The target is an ArpU-family phage transcriptional regulator from Lentilactobacillus hilgardii.

Target sequence: MSTETINHQINQGATIKKAKQFLKEYDSWHLTTLRLRQASQIRVLSPVEEKQLAKASFECQVRQKTLDVMRETDDVSSLLADLLRWRYLCHWTVPKICQQLADKYQLGYLSERTYMRYQNHAILNFAILCPIDLLIQKN

The binding site combines a helical face of the target with a short stretch near its C terminus, where a helix gives way to a loop. The starting design is a minibinder of 69 residues.

Starting sequence: QKLSDLEELRYRILARIMVVQVRENGKKKSKEETIKILAEEFREIAKEYGVHISKREARKIIKEVWEEE

The two are predicted to dock like this:
């Protein structure tokens, strides 16, 4: 099924909302990996803890690897992937991201209005590519 | 029939995650044994997300990703 076909079948606003929350959850999963990896350096993890670490690690990696594939696709997707990584994984401010995108992609000036449009586009493309089902269907 | 290009990209994202996790953990098993184990885990994770992959195809994907990573 093509990207264009999917765009016609989904509720884009709802999909962006769900995918944005999914991206925001990176911090919680990342913190869990840090805590359990630190614990594993000084003791043996229980079977429950091993499963928790594997799950948290997967949640971090699915976000990172989806962004990696976006970056490898073409120049537009690479810009969109950088935007998402800097915003949701690195927690850069919007002004800092705008400056860095303008510099890296030779855009001159990137307004915050244009940034928001790019962010929504990036989140939607992420949701479409992500192997976890983030798509909200139209009726 | 053919898998869509999008489905293939999604499968390969899953495979990349699993290969990276195993290689970062530094487990001491043979490459072939590791690929076999990963392929089965890959099939289980994919099934949880509604993706059904044959045992043969799973091993092929894991092997290809292993060489890329």
């Amino acid at each position: 099924m093509s990207t264009e076909t999917i765009n016609h079948q989904i509720n884009q606003g709802a999909t962006i909302k769900k995918a944005k929350q999914f991206l925001k959850e990176y911090d919680s999963w990342h913190l869990t990996t840090l805590r359990l990896r630190q614990a594993s350096q000084i003791r043996v993890l229980s079977p429950v803890e091993e499963k928790q670490l594997a799950k948290a690690s997967f949640e971090c990696q699915v976000r990172q690897k989806t962004l990696d594939v976006m970056r490898e696709t073409d120049d537009v997707s690479s810009l969109l992937a950088d935007l998402l990584r800097w915003r949701y994984l690195c927690h850069w401010t919007v002004p800092k991201i705008c400056q860095q995108l303008a510099d890296k992609y030779q855009l001159g000036y990137l307004s915050e209005r244009t940034y928001m449009r790019y962010q929504n586009h990036a989140i939607l493309n992420f949701a479409i590519l992500c192997p976890i089902d983030l798509l909200i269907q139209k009726n | 029939q053919k898998l869509s290009d999008l489905e293939e990209l999604r499968y390969r994202i899953l495979a990349r995650i699993m290969v990276v996790q195993v290689r970062e953990n530094g487990k001491k098993k043979s490459k072939e044994e590791t690929i076999k184990i990963l392929a089965e885990e890959f099939r289980e994770i994919a099934k949880e997300y509604g993706v059904h992959i044959s045992k043969r195809e799973a091993r092929k994907i894991i092997k290809e990703v292993w060489e890329e990573e």

In the starting complex, the binder's first helix supplies most of the interface. Binder L6, L9 and R10 lie along target I128, L129 and P131, while binder I13, L14, R16 and I17 cover the face that runs from target F58 to E72. From the binder's second helix, I45 and Y49 reach target F58.

All structures here are models, and the effect of each substitution on binding is calculated rather than measured. Each mutant is made from, and compared with, the best design so far, called the reference.

## Mutant 1: M18L

With M18L, in the binder's first helix, predicted affinity decreases. Binder M18 has no consistent contact with the target, and the leucine mutant cannot be placed on the target with confidence, so the contacts do not explain the loss. The starting design remains the reference.

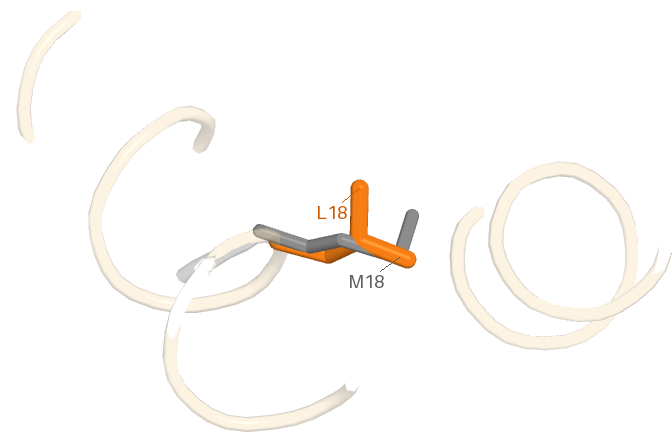
The M18L substitution, with the old side chain in gray and the new one in orange; target residues, blue in close-ups, are too distant to appear here. In every panel, a dashed line is a polar contact in that particular model; the text counts only contacts that most of the models share.

## Mutant 2: I13L

The I13L mutant is predicted to bind more weakly. Binder I13 sits among target K65, T66, V69, L129 and P131, bridging the two parts of the site, whereas the mutant yields no reliable model of the complex. Leucine matches isoleucine in size and hydrophobicity but branches at a different carbon, which suggests that shape matters here. The substitution is not kept.

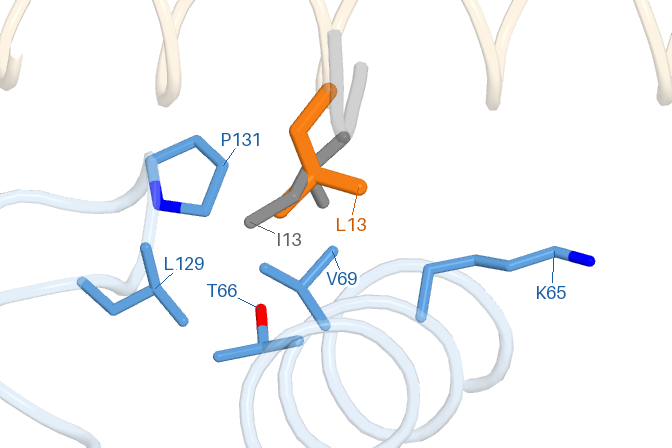
Binder I13L beside target K65, T66, V69, L129 and P131.

## Mutant 3: I13V and E24I

The combination of I13V and E24I is disfavored by the calculation. Valine preserves the branching of binder I13 but is a carbon shorter, and may fill the same space less well. Binder E24, farther along the first helix, only grazes target Q61 at this stage, and isoleucine removes its charge. The mutant's binding mode is uncertain, and neither substitution can be blamed individually. Both are discarded.

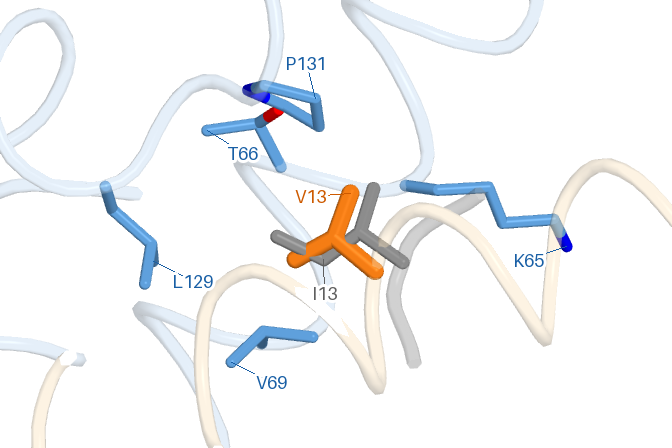
Binder I13V with target K65, T66, V69, L129 and P131.

## Mutant 4: L9K and Y49F

When L9K and Y49F are introduced together, predicted affinity rises. Binder L9 touches target L129, and K9 keeps that contact while also reaching V69. Lysine's methylene chain can plausibly do the nonpolar work of leucine while leaving its charge in solvent. In the second helix, binder Y49 rests against target F58 and I132, but F49 has no persistent partner. The gain cannot be divided between the substitutions, and both enter the reference.

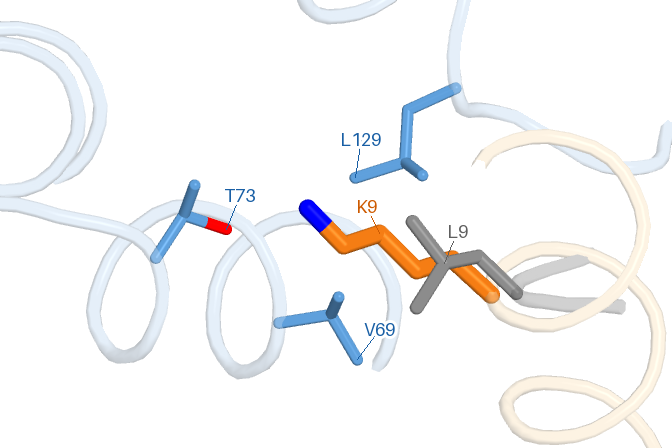
Binder L9K near target V69, T73 and L129.

## Mutant 5: R10K and I17A

The predicted effect of R10K with I17A is positive. Like the arginine, binder K10 hydrogen-bonds to the backbone of target I128 and touches P131, and it adds contacts with L129 and C130. Binder A17 retains the isoleucine's contacts with target F58, Q61 and V62 but gives up K65.

Farther along the helix, binder M18 now meets target F58, and binder Q21 meets target A54 and S57. A smaller residue at position 17 may let the helix settle closer, although neither substitution is tested alone. Both are carried forward.

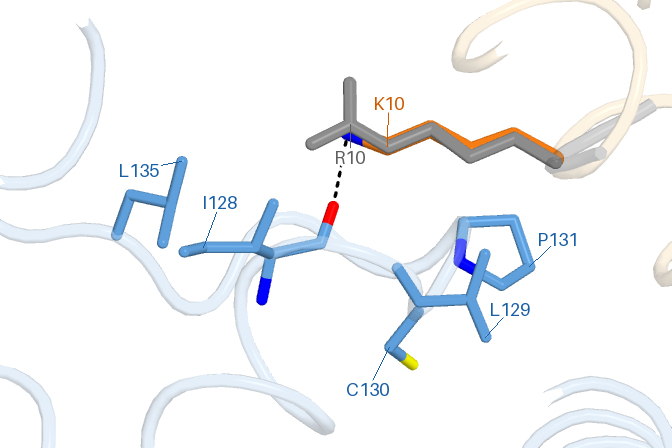
Binder R10K alongside target I128, L129, C130, P131 and L135.

## Mutant 6: F49N

F49N is favored by the calculation. In the reference, binder F49 makes only a marginal contact with target P131, and N49 makes no stable contact. Binder K10 also loses its hydrogen bond to target I128 and its contact with C130, so the interface offers no evident reason for the gain. A small polar residue may simply suit this loosely engaged position better than an aromatic ring. This mutant becomes the reference.

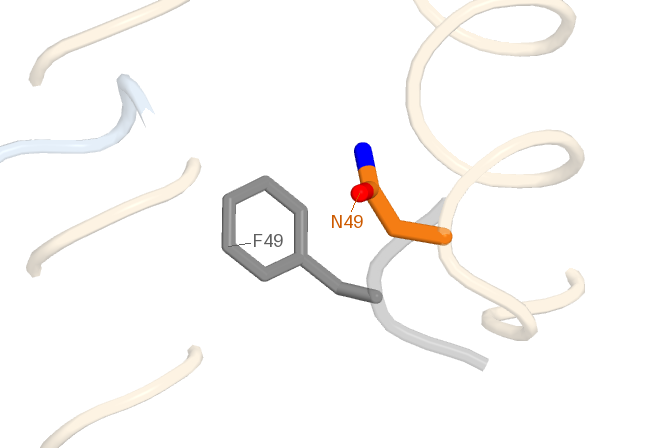
The F49N substitution, with the old binder superposed on the new pose and no target residue near enough to draw.

## Mutant 7: I13A

Predicted affinity falls sharply with I13A. Binder I13 still contacts target K65, T66, V69, L129 and P131 in the reference, but no dependable bound arrangement emerges for the alanine mutant. A lone methyl group probably leaves much of this largely nonpolar pocket empty. The reference keeps I13.

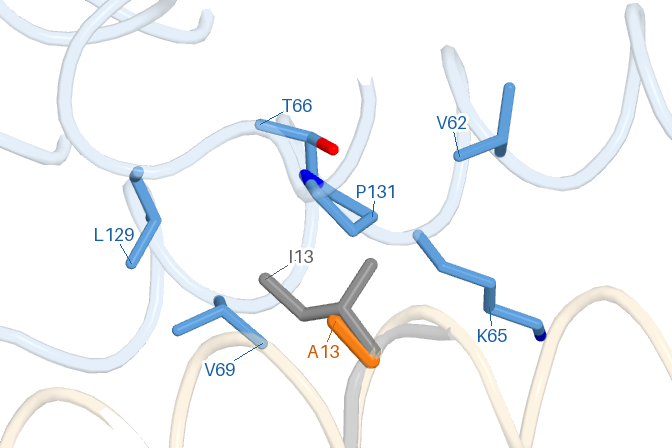
Binder I13A, overlaid on the reference pose, with target V62, K65, T66, V69, L129 and P131.

## Mutant 8: I13T and V20I

The mutant carrying I13T and V20I is predicted to bind much more weakly. Binder T13 still touches target K65, T66 and P131 but loses the hydrophobic V69 and L129. Binder I20 contacts target Q61 and K65, just as V20 does. Elsewhere, binder L6 leaves target L129, and a salt bridge from binder E69 to target K65 disappears. The smaller, more polar threonine is the likelier cause, though V20I may contribute. Neither is retained.

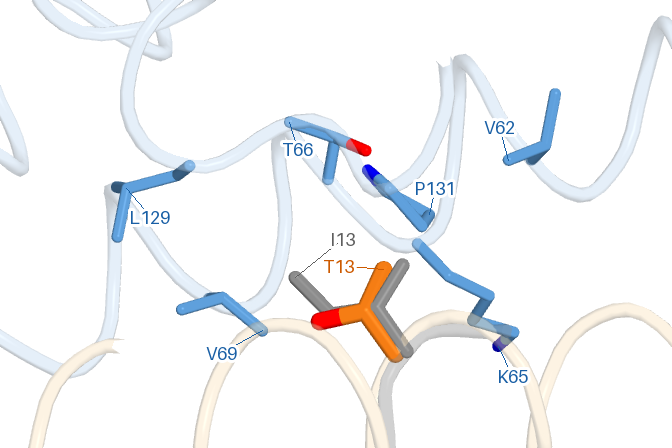
Binder I13T among target V62, K65, T66, V69, L129 and P131.

## Mutant 9: I13D and R16L

I13D together with R16L has a strongly negative predicted effect. In the reference, binder I13 occupies its pocket and binder R16 lies against target K65; the mutant's contacts cannot be assigned with confidence. Burying a carboxylate beside target V69 and L129 should be costly, and R16L also removes a positive charge near target E72. Their separate effects are unknown, and the reference is unchanged.

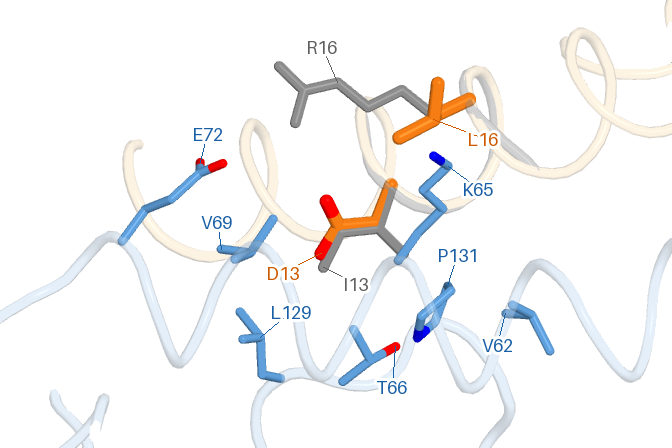
Binder I13D and R16L, overlaid on the reference pose, with target V62, K65, T66, V69, E72, L129 and P131.

## Mutant 10: K9E and E24R

The paired charge reversals K9E and E24R are strongly disfavored by the calculation. In the reference, binder K9 touches target L129, and binder E24 now forms a salt bridge with target R37 and a hydrogen bond with Q61. The mutant has no well-defined placement. Arginine at position 24 would face the like charge of target R37, a plausible penalty, but a cost from K9E cannot be excluded. Both are rejected.

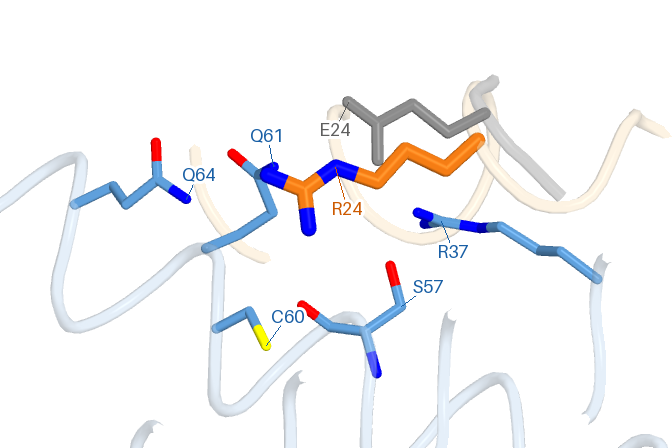
Binder E24R, overlaid on the reference pose, near target R37, S57, C60, Q61 and Q64.

## Mutant 11: I13M and E24A

With I13M and E24A, predicted affinity decreases greatly. The model of this complex is too uncertain to show new contacts. Methionine is hydrophobic, but its long, flexible chain may fit the pocket of binder I13 poorly. Alanine can form neither the salt bridge to target R37 nor the hydrogen bond to target Q61. Either substitution could account for the loss, and neither is kept.

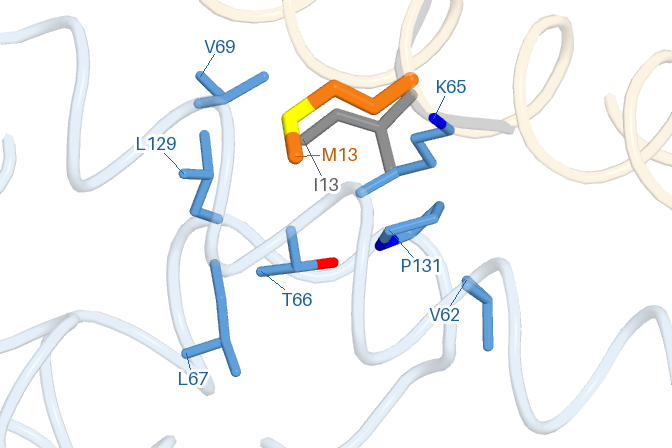
Binder I13M, overlaid on the reference pose, with target V62, K65, T66, L67, V69, L129 and P131.

## Mutant 12: N25K and E69A

Combining N25K with E69A makes predicted affinity fall steeply. In the reference, binder N25 hydrogen-bonds to target R37 and touches L53, while the binder's C-terminal E69 pairs with target K65. The mutant is not reliably positioned on the target. Lysine would bring a positive charge near target R37, and alanine cannot form the terminal salt bridge, but their shares of the loss are unresolved. The reference stands.

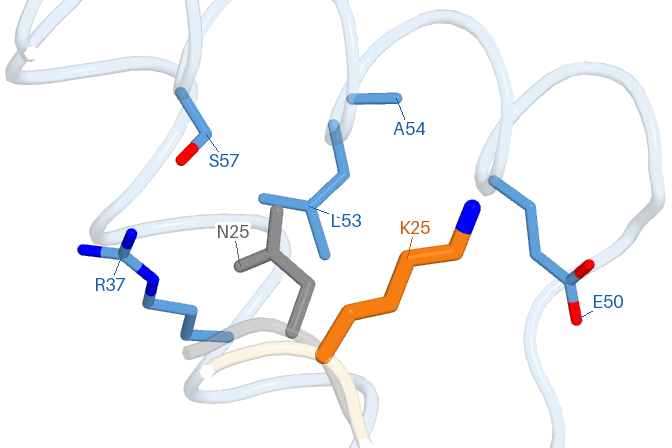
Binder N25K near target R37, E50, L53, A54 and S57.

## Mutant 13: V20A and N25K

V20A with N25K leaves predicted affinity essentially unchanged. Binder A20 keeps the valine's contact with target Q61 but not with K65. Binder K25 exchanges the asparagine's contacts with target R37 and L53 for a salt bridge to E50. Binder E24 gains a hydrogen bond to target S57, while binder L6 and E69 lose target L129 and K65, respectively. These gains and losses may roughly cancel, and the reference is not replaced.

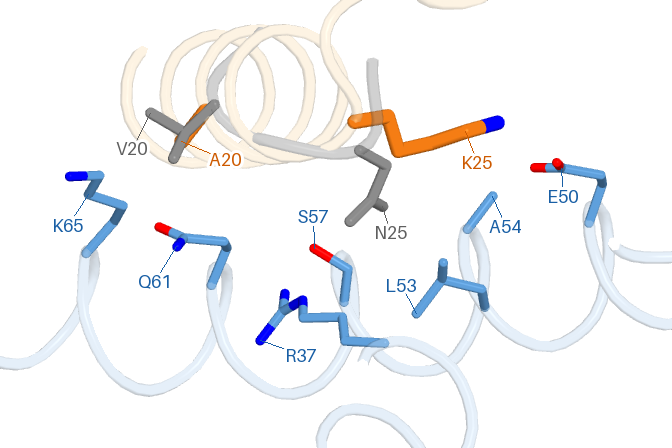
Binder N25K and V20A with target R37, E50, L53, A54, S57, Q61 and K65.

## Mutant 14: A17V and M18F

The A17V and M18F mutant is predicted to bind far more weakly. Binder V17 adds target K65 to the alanine's contacts with F58, Q61 and V62, and binder F18 touches target F58 as M18 does. Binder R16 gains a salt bridge to target E72. However, binder Q21 loses target A54 and S57, and binder E24 loses its hydrogen bond to target Q61. Extra bulk at one or both positions may hold the later turns of the helix away from the target. Both substitutions are dropped.

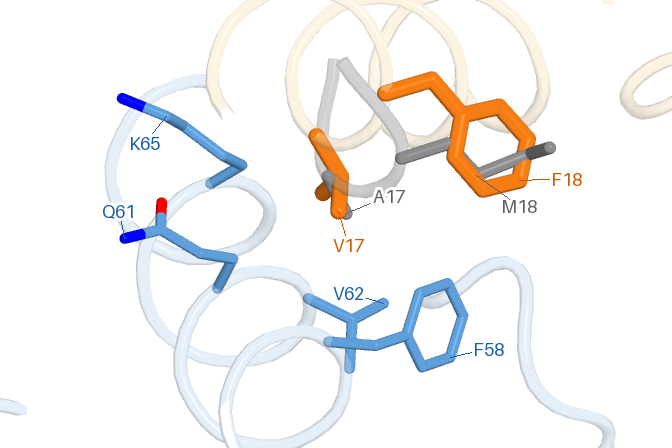
Binder A17V and M18F against target F58, Q61, V62 and K65.

## Mutant 15: V20A

With V20A alone, predicted affinity increases. Binder A20 again keeps target Q61 and releases K65, while binder E24 gains packing against target R37 and a hydrogen bond to S57. The shorter side chain may allow E24 a closer approach. The salt bridge from binder E69 to target K65 is lost, so that pairing appears dispensable here. Mutant 13 differs from this one only by N25K, which therefore seems to offset the benefit. V20A joins the reference.

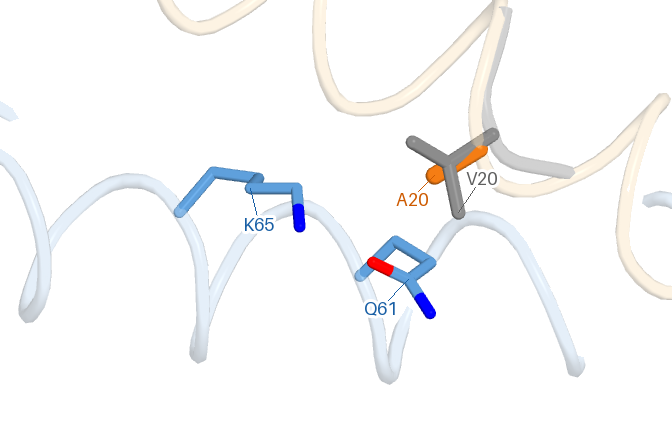
Binder V20A beside target Q61 and K65.

## Mutant 16: Y11F and M18L

The mutant with Y11F and M18L is predicted to bind more tightly. Neither tyrosine nor phenylalanine at binder position 11 makes a lasting target contact, and binder L18 rests on target F58 as the methionine does. New contacts appear elsewhere, between binder K10, I45 and N49 and target C130, F58 and I132, respectively.

M18L alone is disfavored in the starting design, where position 18 does not engage the target. Leucine may become useful once that position meets target F58, but Y11F could also be responsible. Both substitutions are kept.

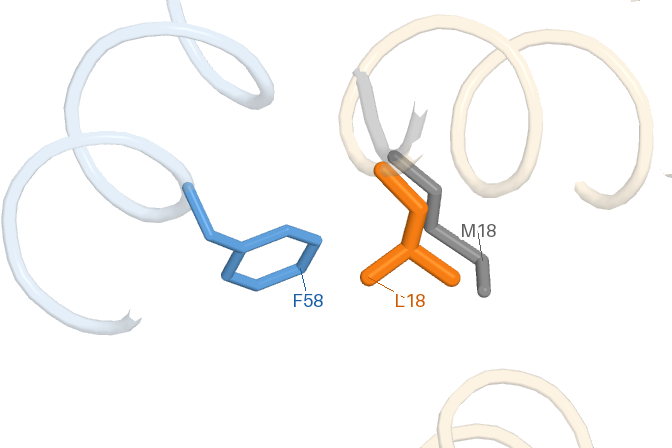
Binder M18L next to target F58.

## The final design and the preferences of the site

Mutant 16 is the best design overall and is predicted to bind far more tightly than the starting design. It carries L9K, R10K, Y11F, I17A, M18L, V20A and Y49N, the last reached by way of phenylalanine.

Final sequence: QKLSDLEEKKFRILARALVAQVRENGKKKSKEETIKILAEEFREIAKENGVHISKREARKIIKEVWEEE

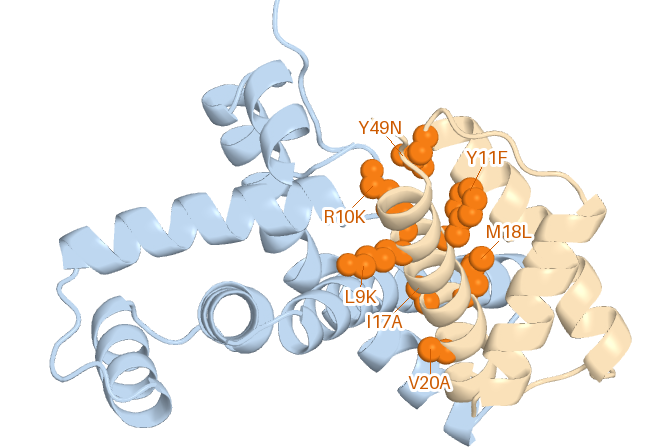
The final complex, with the target in pale blue, the binder in pale orange and the side chains that differ from the start as orange spheres.

The predictions favor an interface carried by the binder's first helix and anchored by I13 among target K65, T66, V69, L129 and P131. Every mutant that replaces this isoleucine is disfavored, although only leucine and alanine are tested alone. Nearby, binder L6, K9 and K10 lay aliphatic chains along target I128 to P131, with K10 hydrogen-bonding to the I128 backbone. Binder L14, L18 and I45 give target F58 aliphatic partners.

Alanine is favored at binder positions 17 and 20, opposite target Q61, probably because it lets the polar end of the helix engage. There, binder Q21 lies on target A54, S57 and F58, the acidic binder E24 pairs with target R37 and hydrogen-bonds to S57 and Q61, and the neutral binder N25 hydrogen-bonds to target R37. At peripheral binder position 49, asparagine is preferred to phenylalanine, and in the final model it hydrogen-bonds to the backbone of target D133.

The predictions argue against changing the size, shape or polarity of binder I13. With less certainty, because the evidence comes largely from paired substitutions, they also argue against added bulk at binder positions 17, 18 and 20, an acidic residue at position 9, and positive charge at positions 24 and 25, beside target R37.